# Mutating a minibinder against the THUMP domain of MJ1257

A lone tryptophan, set in a loop, marks the rim of the site considered here, a largely hydrophobic surface along a β-strand in the THUMP domain of MJ1257, an uncharacterized protein from Methanocaldococcus jannaschii. The binder was a 72-residue miniprotein. Every structure, and every gain, loss or absence of change described below, was computed rather than measured.

Target sequence: NIIKENKNNLKFSLRIIPLEIGCQTDINEIKKAISFLINKKKEKLKNKSFVVRCNRRGNHEFTSEELERIIGEYVLENFKDLNLRVNLKDWDFKINIEILQDESYISIFQ

Starting design: MTLKEMLRKALEEALNNPDFDPSTKAAIQILRNAPEDKFDRLVRRIAESPDGVPVPVRRGGKTHFFFIEKVQ

The predicted pose of the binder on its target:
Amino acid sequence: NIIKENKNNLKFSLRIIPLEIGCQTDINEIKKAISFLINKKKEKLKNKSFVVRCNRRGNHEFTSEELERIIGEYVLENFKDLNLRVNLKDWDFKINIEILQDESYISIFQ
Amino acid sequence: MTLKEMLRKALEEALNNPDFDPSTKAAIQILRNAPEDKFDRLVRRIAESPDGVPVPVRRGGKTHFFFIEKVQ
């Protein structure tokens, strides 16, 4: 909205979210952590679209894009009962993965 | 209100959020008290990041992570 962009009246606020869960940096451990969060939030996530975003620092045998794809496919396959869909442009919630070498931190944002 | 002022306000609100535990609030306080050059760089990262920014805060051998995003 153009009105929200004027220089004297910013029409947004900032939100600070502590990241929800940590695990060892390992694709299976990340899948387990994500499943835990999705199961905890099931009723809020039903019939919604999502995106997976990964930011990583360190040396790994996968790229951020590879992990995003792996996790997106995993969520669709393992939570079919939630009727989810991927939408990279206009998502309802984001699965955020922050990787710091051997530690990964995951949260789900709406 | 400038983006920098908005960030200071959000940090103050987080410090007063009863749902955040003391360890989380201690990490938020470190971020609030960051040197001015680091604080300004964070503000610029937020301005440049429409999808939000992850912010690590190291405290006592642990790294706390916060996600900072614009909410309309």
């Amino acid at each position: 909205n153009i009105i929200k962009e004027n220089k004297n009246n910013l029409k947004f606020s900032l939100r600070i979210i502590p990241l929800e869960i940590g695990c060892q940096t390992d694709i299976n451990e990340i899948k387990k952590a994500i499943s835990f969060l999705i199961n905890k939030k099931k009723e809020k996530l039903k019939n919604k679209s999502f995106v997976v975003r990964c930011n990583r620092r360190g040396n790994h045998e996968f790229t951020s894009e590879e992990l995003e794809r792996i996790i997106g496919e995993y969520v669709l396959e393992n939570f079919k009962d939630l009727n989810l869909r991927v939408n990279l442009k206009d998502w309802d919630f984001k699965i955020n993965i922050e990787i710091l070498q051997d530690e990964s931190y995951i949260s789900i944002f709406q | 209100m400038t983006l920098k002022e908005m960030l200071r306000k959000a940090l103050e609100e987080a410090l007063n959020n009863p749902d955040f535990d003391p360890s989380t609030k201690a990490a938020i306080q470190i971020l609030r008290n960051a040197p001015e050059d680091k604080f300004d760089r964070l503000v610029r990262r937020i301005a440049e990041s429409p999808d939000g920014v992850p912010v690590p805060v190291r405290r006592g051998g642990k790294t706390h992570f916060f996600f900072i995003e614009k909410v309309q």

In the starting model, the binder's second strand paired with the target, forming backbone hydrogen bonds from Phe65, Phe67, Glu69 and Val71 to target Leu19, Ile17, Arg15 and Ser13, respectively. The binder's first helix covered target Phe12, Leu14 and Ile16, while binder Phe20 and Thr24 rested on target Pro18.

## T63V

T63V was predicted to leave binding essentially unchanged. Neither threonine nor the similarly shaped valine made steady contact with the target from this position in the binder's second strand, although the pose shifted. The starting design was retained.

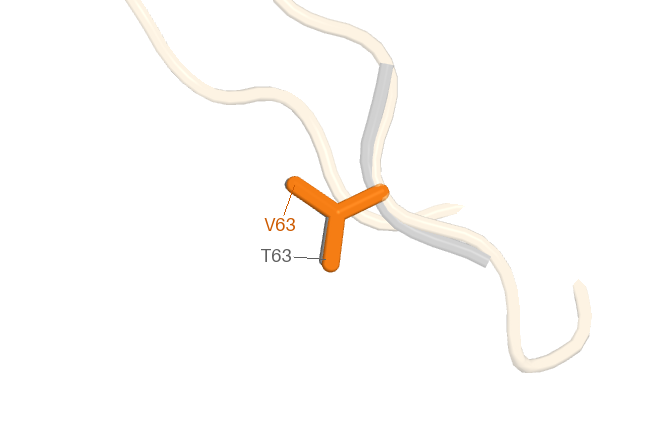
T63V, with the old side chain in gray and the new in orange; target residues, blue in these close-ups, lie too far away to be drawn. Each close-up shows one of several predicted models, with close polar atoms joined by dashes; some don't hold up in repeat predictions, and the text doesn't count them.

## L11S/F20V/I46F/V71I

Given L11S/F20V/I46F/V71I, the variant was expected to fall short of the starting design in binding. The original residues had touched target Ile16, Pro18, Leu14 and Arg15, respectively. The variant could not be placed reliably, so lost hydrophobic cover at 11 and 20 and crowding at 46 remain only possible explanations. It was set aside.

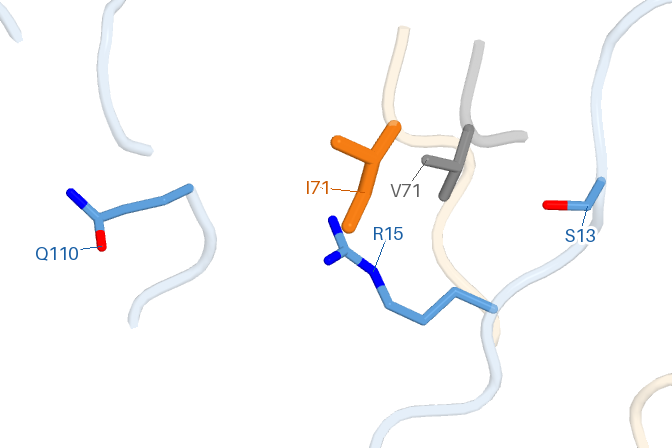
V71I, laid onto the earlier pose, with target Ser13, Arg15 and Gln110.

## E69V

Under E69V, predicted affinity held about steady. Valine kept the strand's backbone hydrogen bond to target Arg15 but gave up the glutamate's packing and salt bridge with that residue, suggesting that the charge pair contributed little overall. Binder Lys70 gained contact with target Leu14, while binder Ile68 left target Ile16. The mutation was not kept.

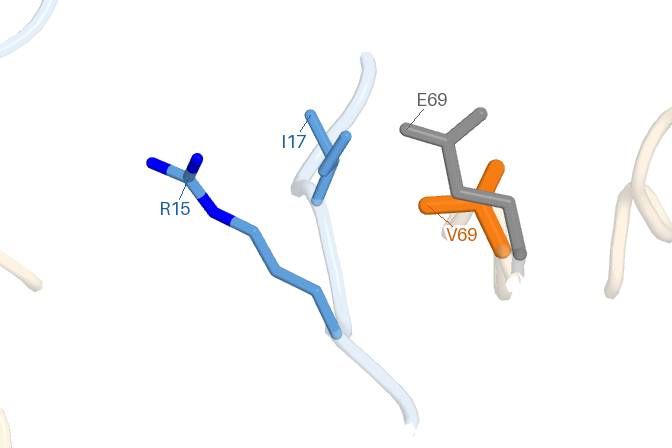
E69V beside target Arg15 and Ile17.

## L3M/L7D/L11H/F67L

L3M/L7D/L11H/F67L impaired predicted binding, and the starting design stood. The helical leucines had covered target Phe12, Leu14 and Ile16, and Phe67 had lain against target Ile17 and Leu19. No dependable pose emerged. Aspartate and histidine plausibly suited the nonpolar surface poorly, but no single mutation could be blamed.

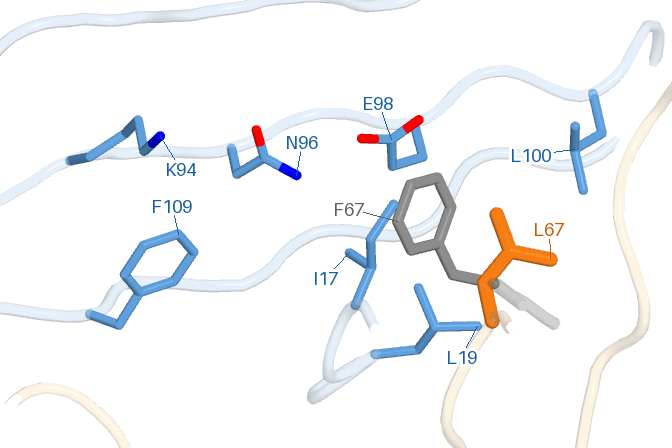
F67L among target residues including Ile17, Leu19, Glu98 and Leu100.

## M6K/D19L/I46V/F67L

The modelled affinity of the M6K/D19L/I46V/F67L variant rose far above that of the starting design. In the binder's loop, Asp19 had made no lasting contact, whereas leucine settled against target Lys44, Leu45, Ile108, Phe109 and Gln110 and formed a backbone hydrogen bond to Lys41. Neighbouring binder residues Asn17 and Pro18 gained hydrogen bonds to target Gln110 and Lys44, respectively.

Binder Lys6 preserved methionine's packing on target Phe12 and Leu14 and added hydrogen bonds to the backbone of Leu10 and Phe12, a role suited to a long aliphatic chain with a polar tip. Val46 still touched target Leu14, and Leu67 kept its strand pairing while packing on target Glu98 instead of Ile17 and Leu19. The newly engaged loop was an attractive explanation, though its contribution was not isolated. All four mutations were carried forward.

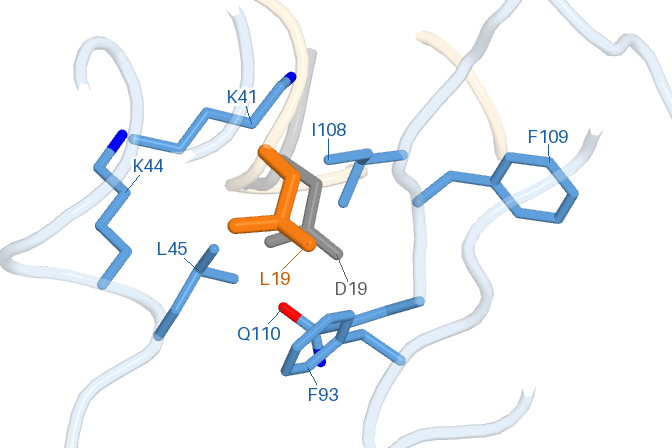
D19L with target Lys41, Lys44, Leu45, Ile108, Phe109 and Gln110.

## L19E/P22S/L31I/G60N

The L19E/P22S/L31I/G60N substitutions sharply reduced predicted affinity relative to the best design so far and were discarded. Binder positions 22, 31 and 60 had no steady target contact before or after. Glu19 lost all of the leucine's contacts, and binder Asn17 and Pro18 also disengaged. A carboxylate was probably ill suited to the patch around target Leu45, Ile108 and Phe109.

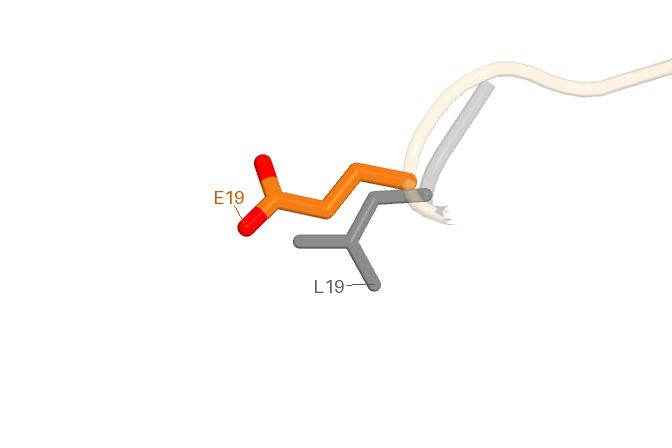
L19E, with no target residue near enough to be drawn.

## K6L/L19D/P56R/L67F

K6L/L19D/P56R/L67F was predicted to weaken binding greatly and was not adopted. Leu6 still packed on target Phe12 and Leu14 but could not supply lysine's side-chain hydrogen bonds. Asp19 left the target, and the pose shifted. Phe67 touched target Ile17, Leu19 and Leu100, while binder position 56 remained out of contact. The aromatic packing evidently did not offset the other changes.

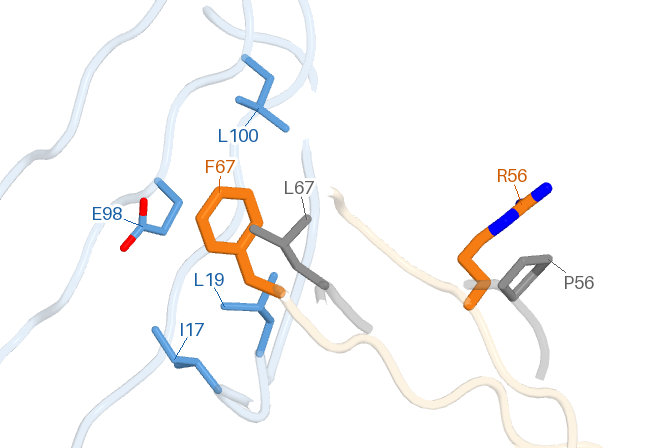
L67F and P56R with target Ile17, Leu19, Glu98 and Leu100.

## F65R

Given F65R, the variant was expected roughly to equal the best design so far in binding. Like phenylalanine, arginine hydrogen-bonded through its backbone to target Leu19 and packed against it. Its aliphatic stem apparently sufficed in place of a ring. Phe65 was retained.

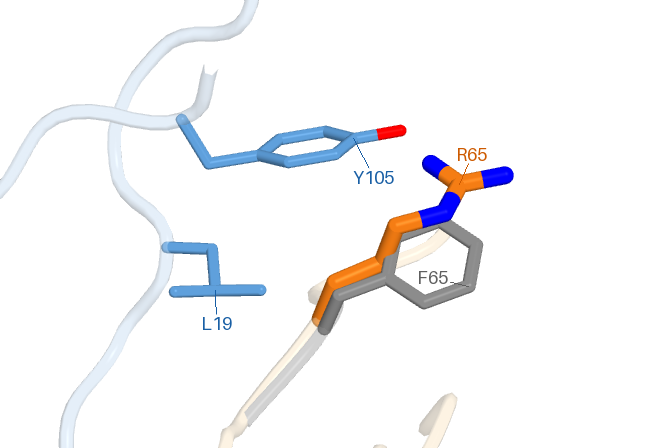
F65R beside target Leu19 and Tyr105.

## N16Q/L19Q/Q29N/K62Q

Under N16Q/L19Q/Q29N/K62Q, computed affinity went down steeply, and the design was dropped. Binder positions 16, 29 and 62 stayed clear of the target. Gln19 only grazed target Gln110, and the adjacent loop hydrogen bonds disappeared. Since glutamine is neutral, the difficulty at position 19 seemed to extend from charge to polarity in general.

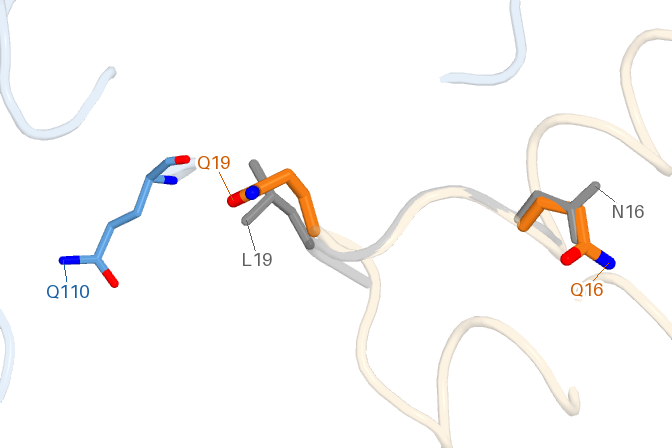
L19Q and N16Q with target Gln110.

## P18S/L19V/E69N/K70R

P18S/L19V/E69N/K70R severely impaired modelled binding and was not kept. Binder Ser18 hydrogen-bonded to target Lys44 and Gln110, and Val19 stayed on the patch but no longer packed on Lys44 or Phe109. Asn69 kept its backbone bond, shedding both the glutamate's contact with target Ile17 and its proximity to the like-charged Glu98. Arg70 touched target Phe12 but, unlike lysine, missed Leu14.

Binder Asp21 also approached target Glu20. This repulsion and the thinner packing may have contributed, but the contacts did not clearly account for so large a loss.

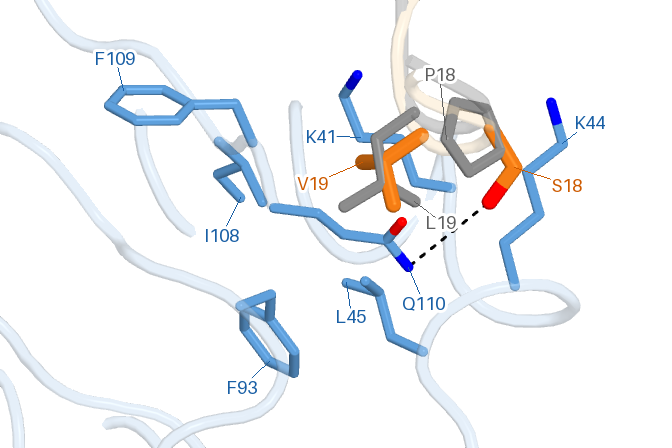
L19V and P18S with target residues including Lys41, Lys44, Leu45, Phe109 and Gln110.

## K6Y/A14Q/L19R/I68M

The predicted affinity of the K6Y/A14Q/L19R/I68M variant sank far below that of the best design so far, which was retained. Tyr6 kept the packing but lost lysine's hydrogen bonds. Binder Gln14 scarcely reached target Ile16, against which alanine had fitted, while Met68 preserved isoleucine's contact with that residue. Arg19 moved to target Trp91 and bonded to the backbone of Gln110, but the neighbouring loop bonds were lost. Its new contacts were probably a poor exchange for leucine's nonpolar fit.

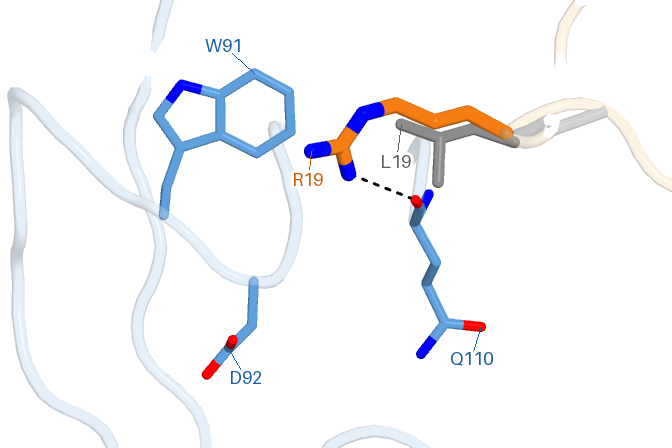
L19R with target Trp91, Asp92 and Gln110.

## I68V

The I68V substitution was about neutral with respect to predicted affinity. Valine, also β-branched and well suited to a strand, still packed on target Ile16, so the extra carbon appeared dispensable. Ile68 remained in place.

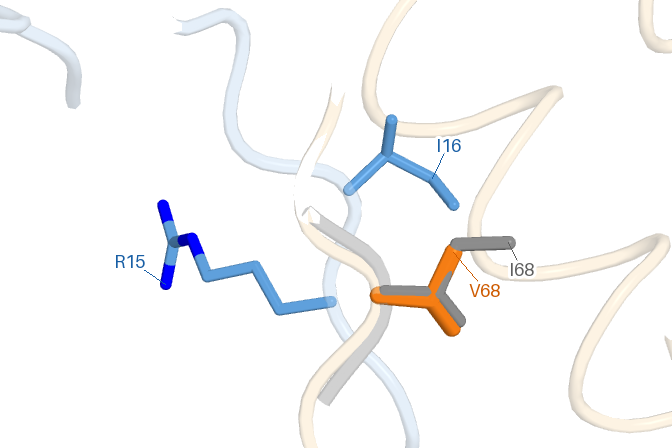
I68V beside target Arg15 and Ile16.

## L7V/L11V/F65Y/L67F

L7V/L11V/F65Y/L67F was predicted to weaken binding and was set aside. The helical valines still touched target Leu14 and Ile16, but binder Leu3 lost contact with the former and binder Ala14 with the latter. Tyr65 behaved like phenylalanine, whereas Phe67 kept its backbone bond but lost leucine's packing on target Glu98. Valine, being shorter and less favourable in helices, may have loosened the fit, though the strand changes could also have mattered.

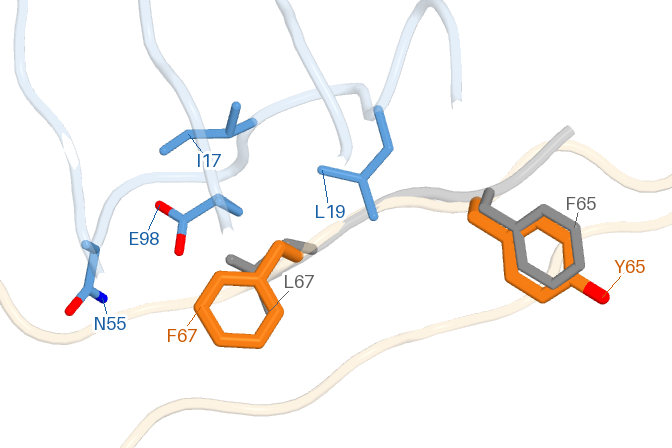
L67F and F65Y with target Ile17, Leu19, Asn55 and Glu98.

## A10L/L11I/P18H/D51E

Given A10L/L11I/P18H/D51E, the variant was expected to bind far less well than the best design so far, and it was discarded. Binder Leu10 touched target Leu14, Arg15 and Ile16, as alanine had, but Ile11 and Ala14 lost Ile16, and Val46 lost Leu14. The larger residue at 10 may have propped the helix away. In the binder's loops, His18 lost proline's packing on target Gln110, and Glu51 lost aspartate's salt bridge to target Arg57, so the cause remained uncertain.

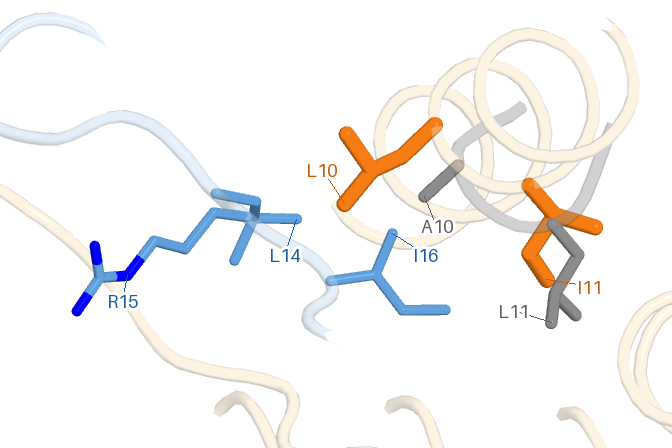
A10L and L11I with target Leu14, Arg15 and Ile16.

## F20Q

Under F20Q, predicted affinity went down. The binder's loop phenylalanine had packed on target Pro18 and Phe109, whereas glutamine made only glancing contact with Pro18, and binder Asp21 drew near the like-charged target Glu20. This single mutation suggested that the two target rings favored a broad nonpolar partner. Phe20 was kept.

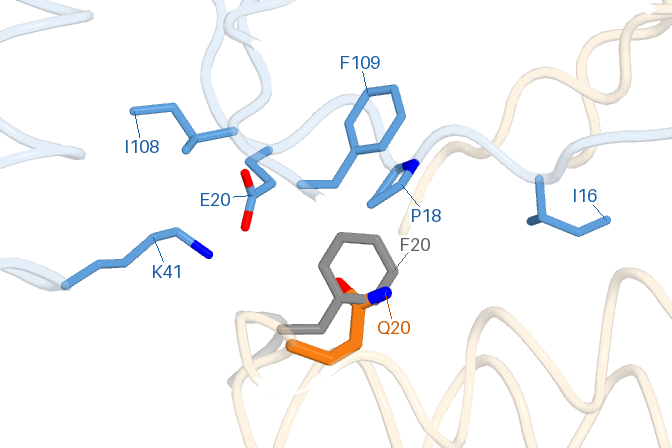
F20Q with target residues including Pro18, Glu20 and Phe109.

## E69A

E69A improved predicted binding and was carried forward. Alanine preserved the backbone bond to target Arg15 while giving up contact with Ile17 and removing a negative charge near target Glu98. Relief of that repulsion was the likely benefit. The neutral result of E69V had come in the starting design, where the glutamate had a salt bridge to lose, and the effect of E69N could not be separated from its accompanying mutations.

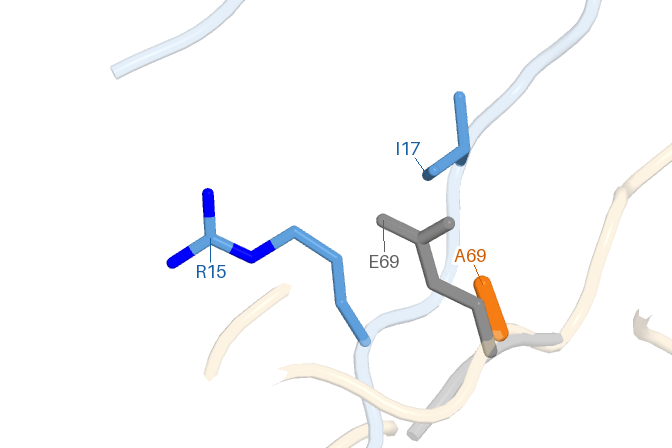
E69A beside target Arg15 and Ile17.

## P54V

The modelled affinity of the P54V variant rose far above that of the best design so far, and the mutation was kept. Proline in the binder's first strand had made no steady contact, whereas valine packed on target Leu19 and Tyr105. Binder Leu67 also reached target Leu19 and Leu100, and binder Leu19 met Trp91, although binder Asn17 and Pro18 lost their contacts. Valine's strand preference and the enlarged hydrophobic cluster probably outweighed those losses.

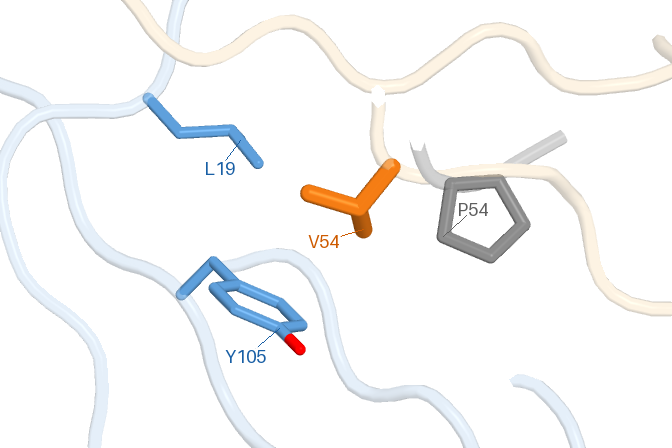
P54V with target Leu19 and Tyr105.

## The resulting design

The best design overall carried M6K/D19L/I46V/P54V/F67L/E69A. It had a confidently modelled interface and was predicted to bind far better than the starting design.

Final sequence: MTLKEKLRKALEEALNNPLFDPSTKAAIQILRNAPEDKFDRLVRRVAESPDGVVVPVRRGGKTHFFLIAKVQ

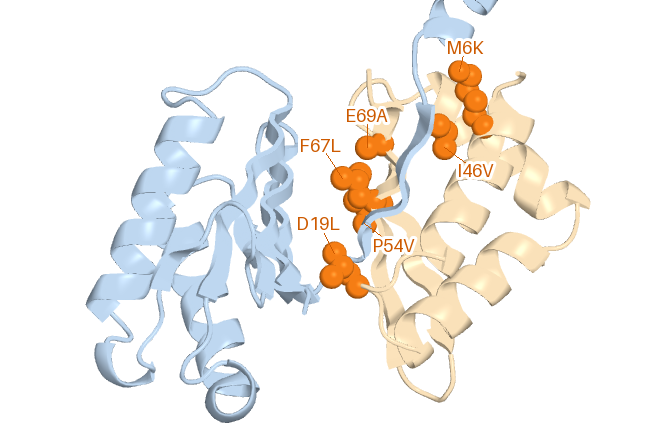
The final complex, with the target in pale blue, the binder in pale orange and the side chains that differ from the start as orange spheres.

## What the target favors

The predictions favored a binder that paired its backbone with target Ser13, Arg15, Ile17 and Leu19 and covered the adjoining surface with nonpolar side chains. Target Phe12, Leu14 and Ile16 were served by leucines at binder positions 3, 7 and 11, alanines at 10 and 14, Val46, and Lys6 with its additional hydrogen bond. Binder Phe66 and Ile68 covered target Ile16 from the strand.

The clearest individual preferences were for phenylalanine at binder position 20 against target Pro18 and Phe109, valine at 54 against target Leu19 and Tyr105, and small, uncharged alanine at 69. Leucine was favored at binder position 19, finally resting on target Trp91 and Phe109, and at 67, although neither was tested alone. Positions 63, 65 and 68 tolerated the single replacements tried.

The models argued against polar residues at binder positions 19 and 20 and negative charge close to target Glu98. More tentatively, because the evidence came from combined mutations, they disfavored shortening or polarizing the helical leucines, enlarging the alanines beside them, and bringing an acidic residue near target Glu20.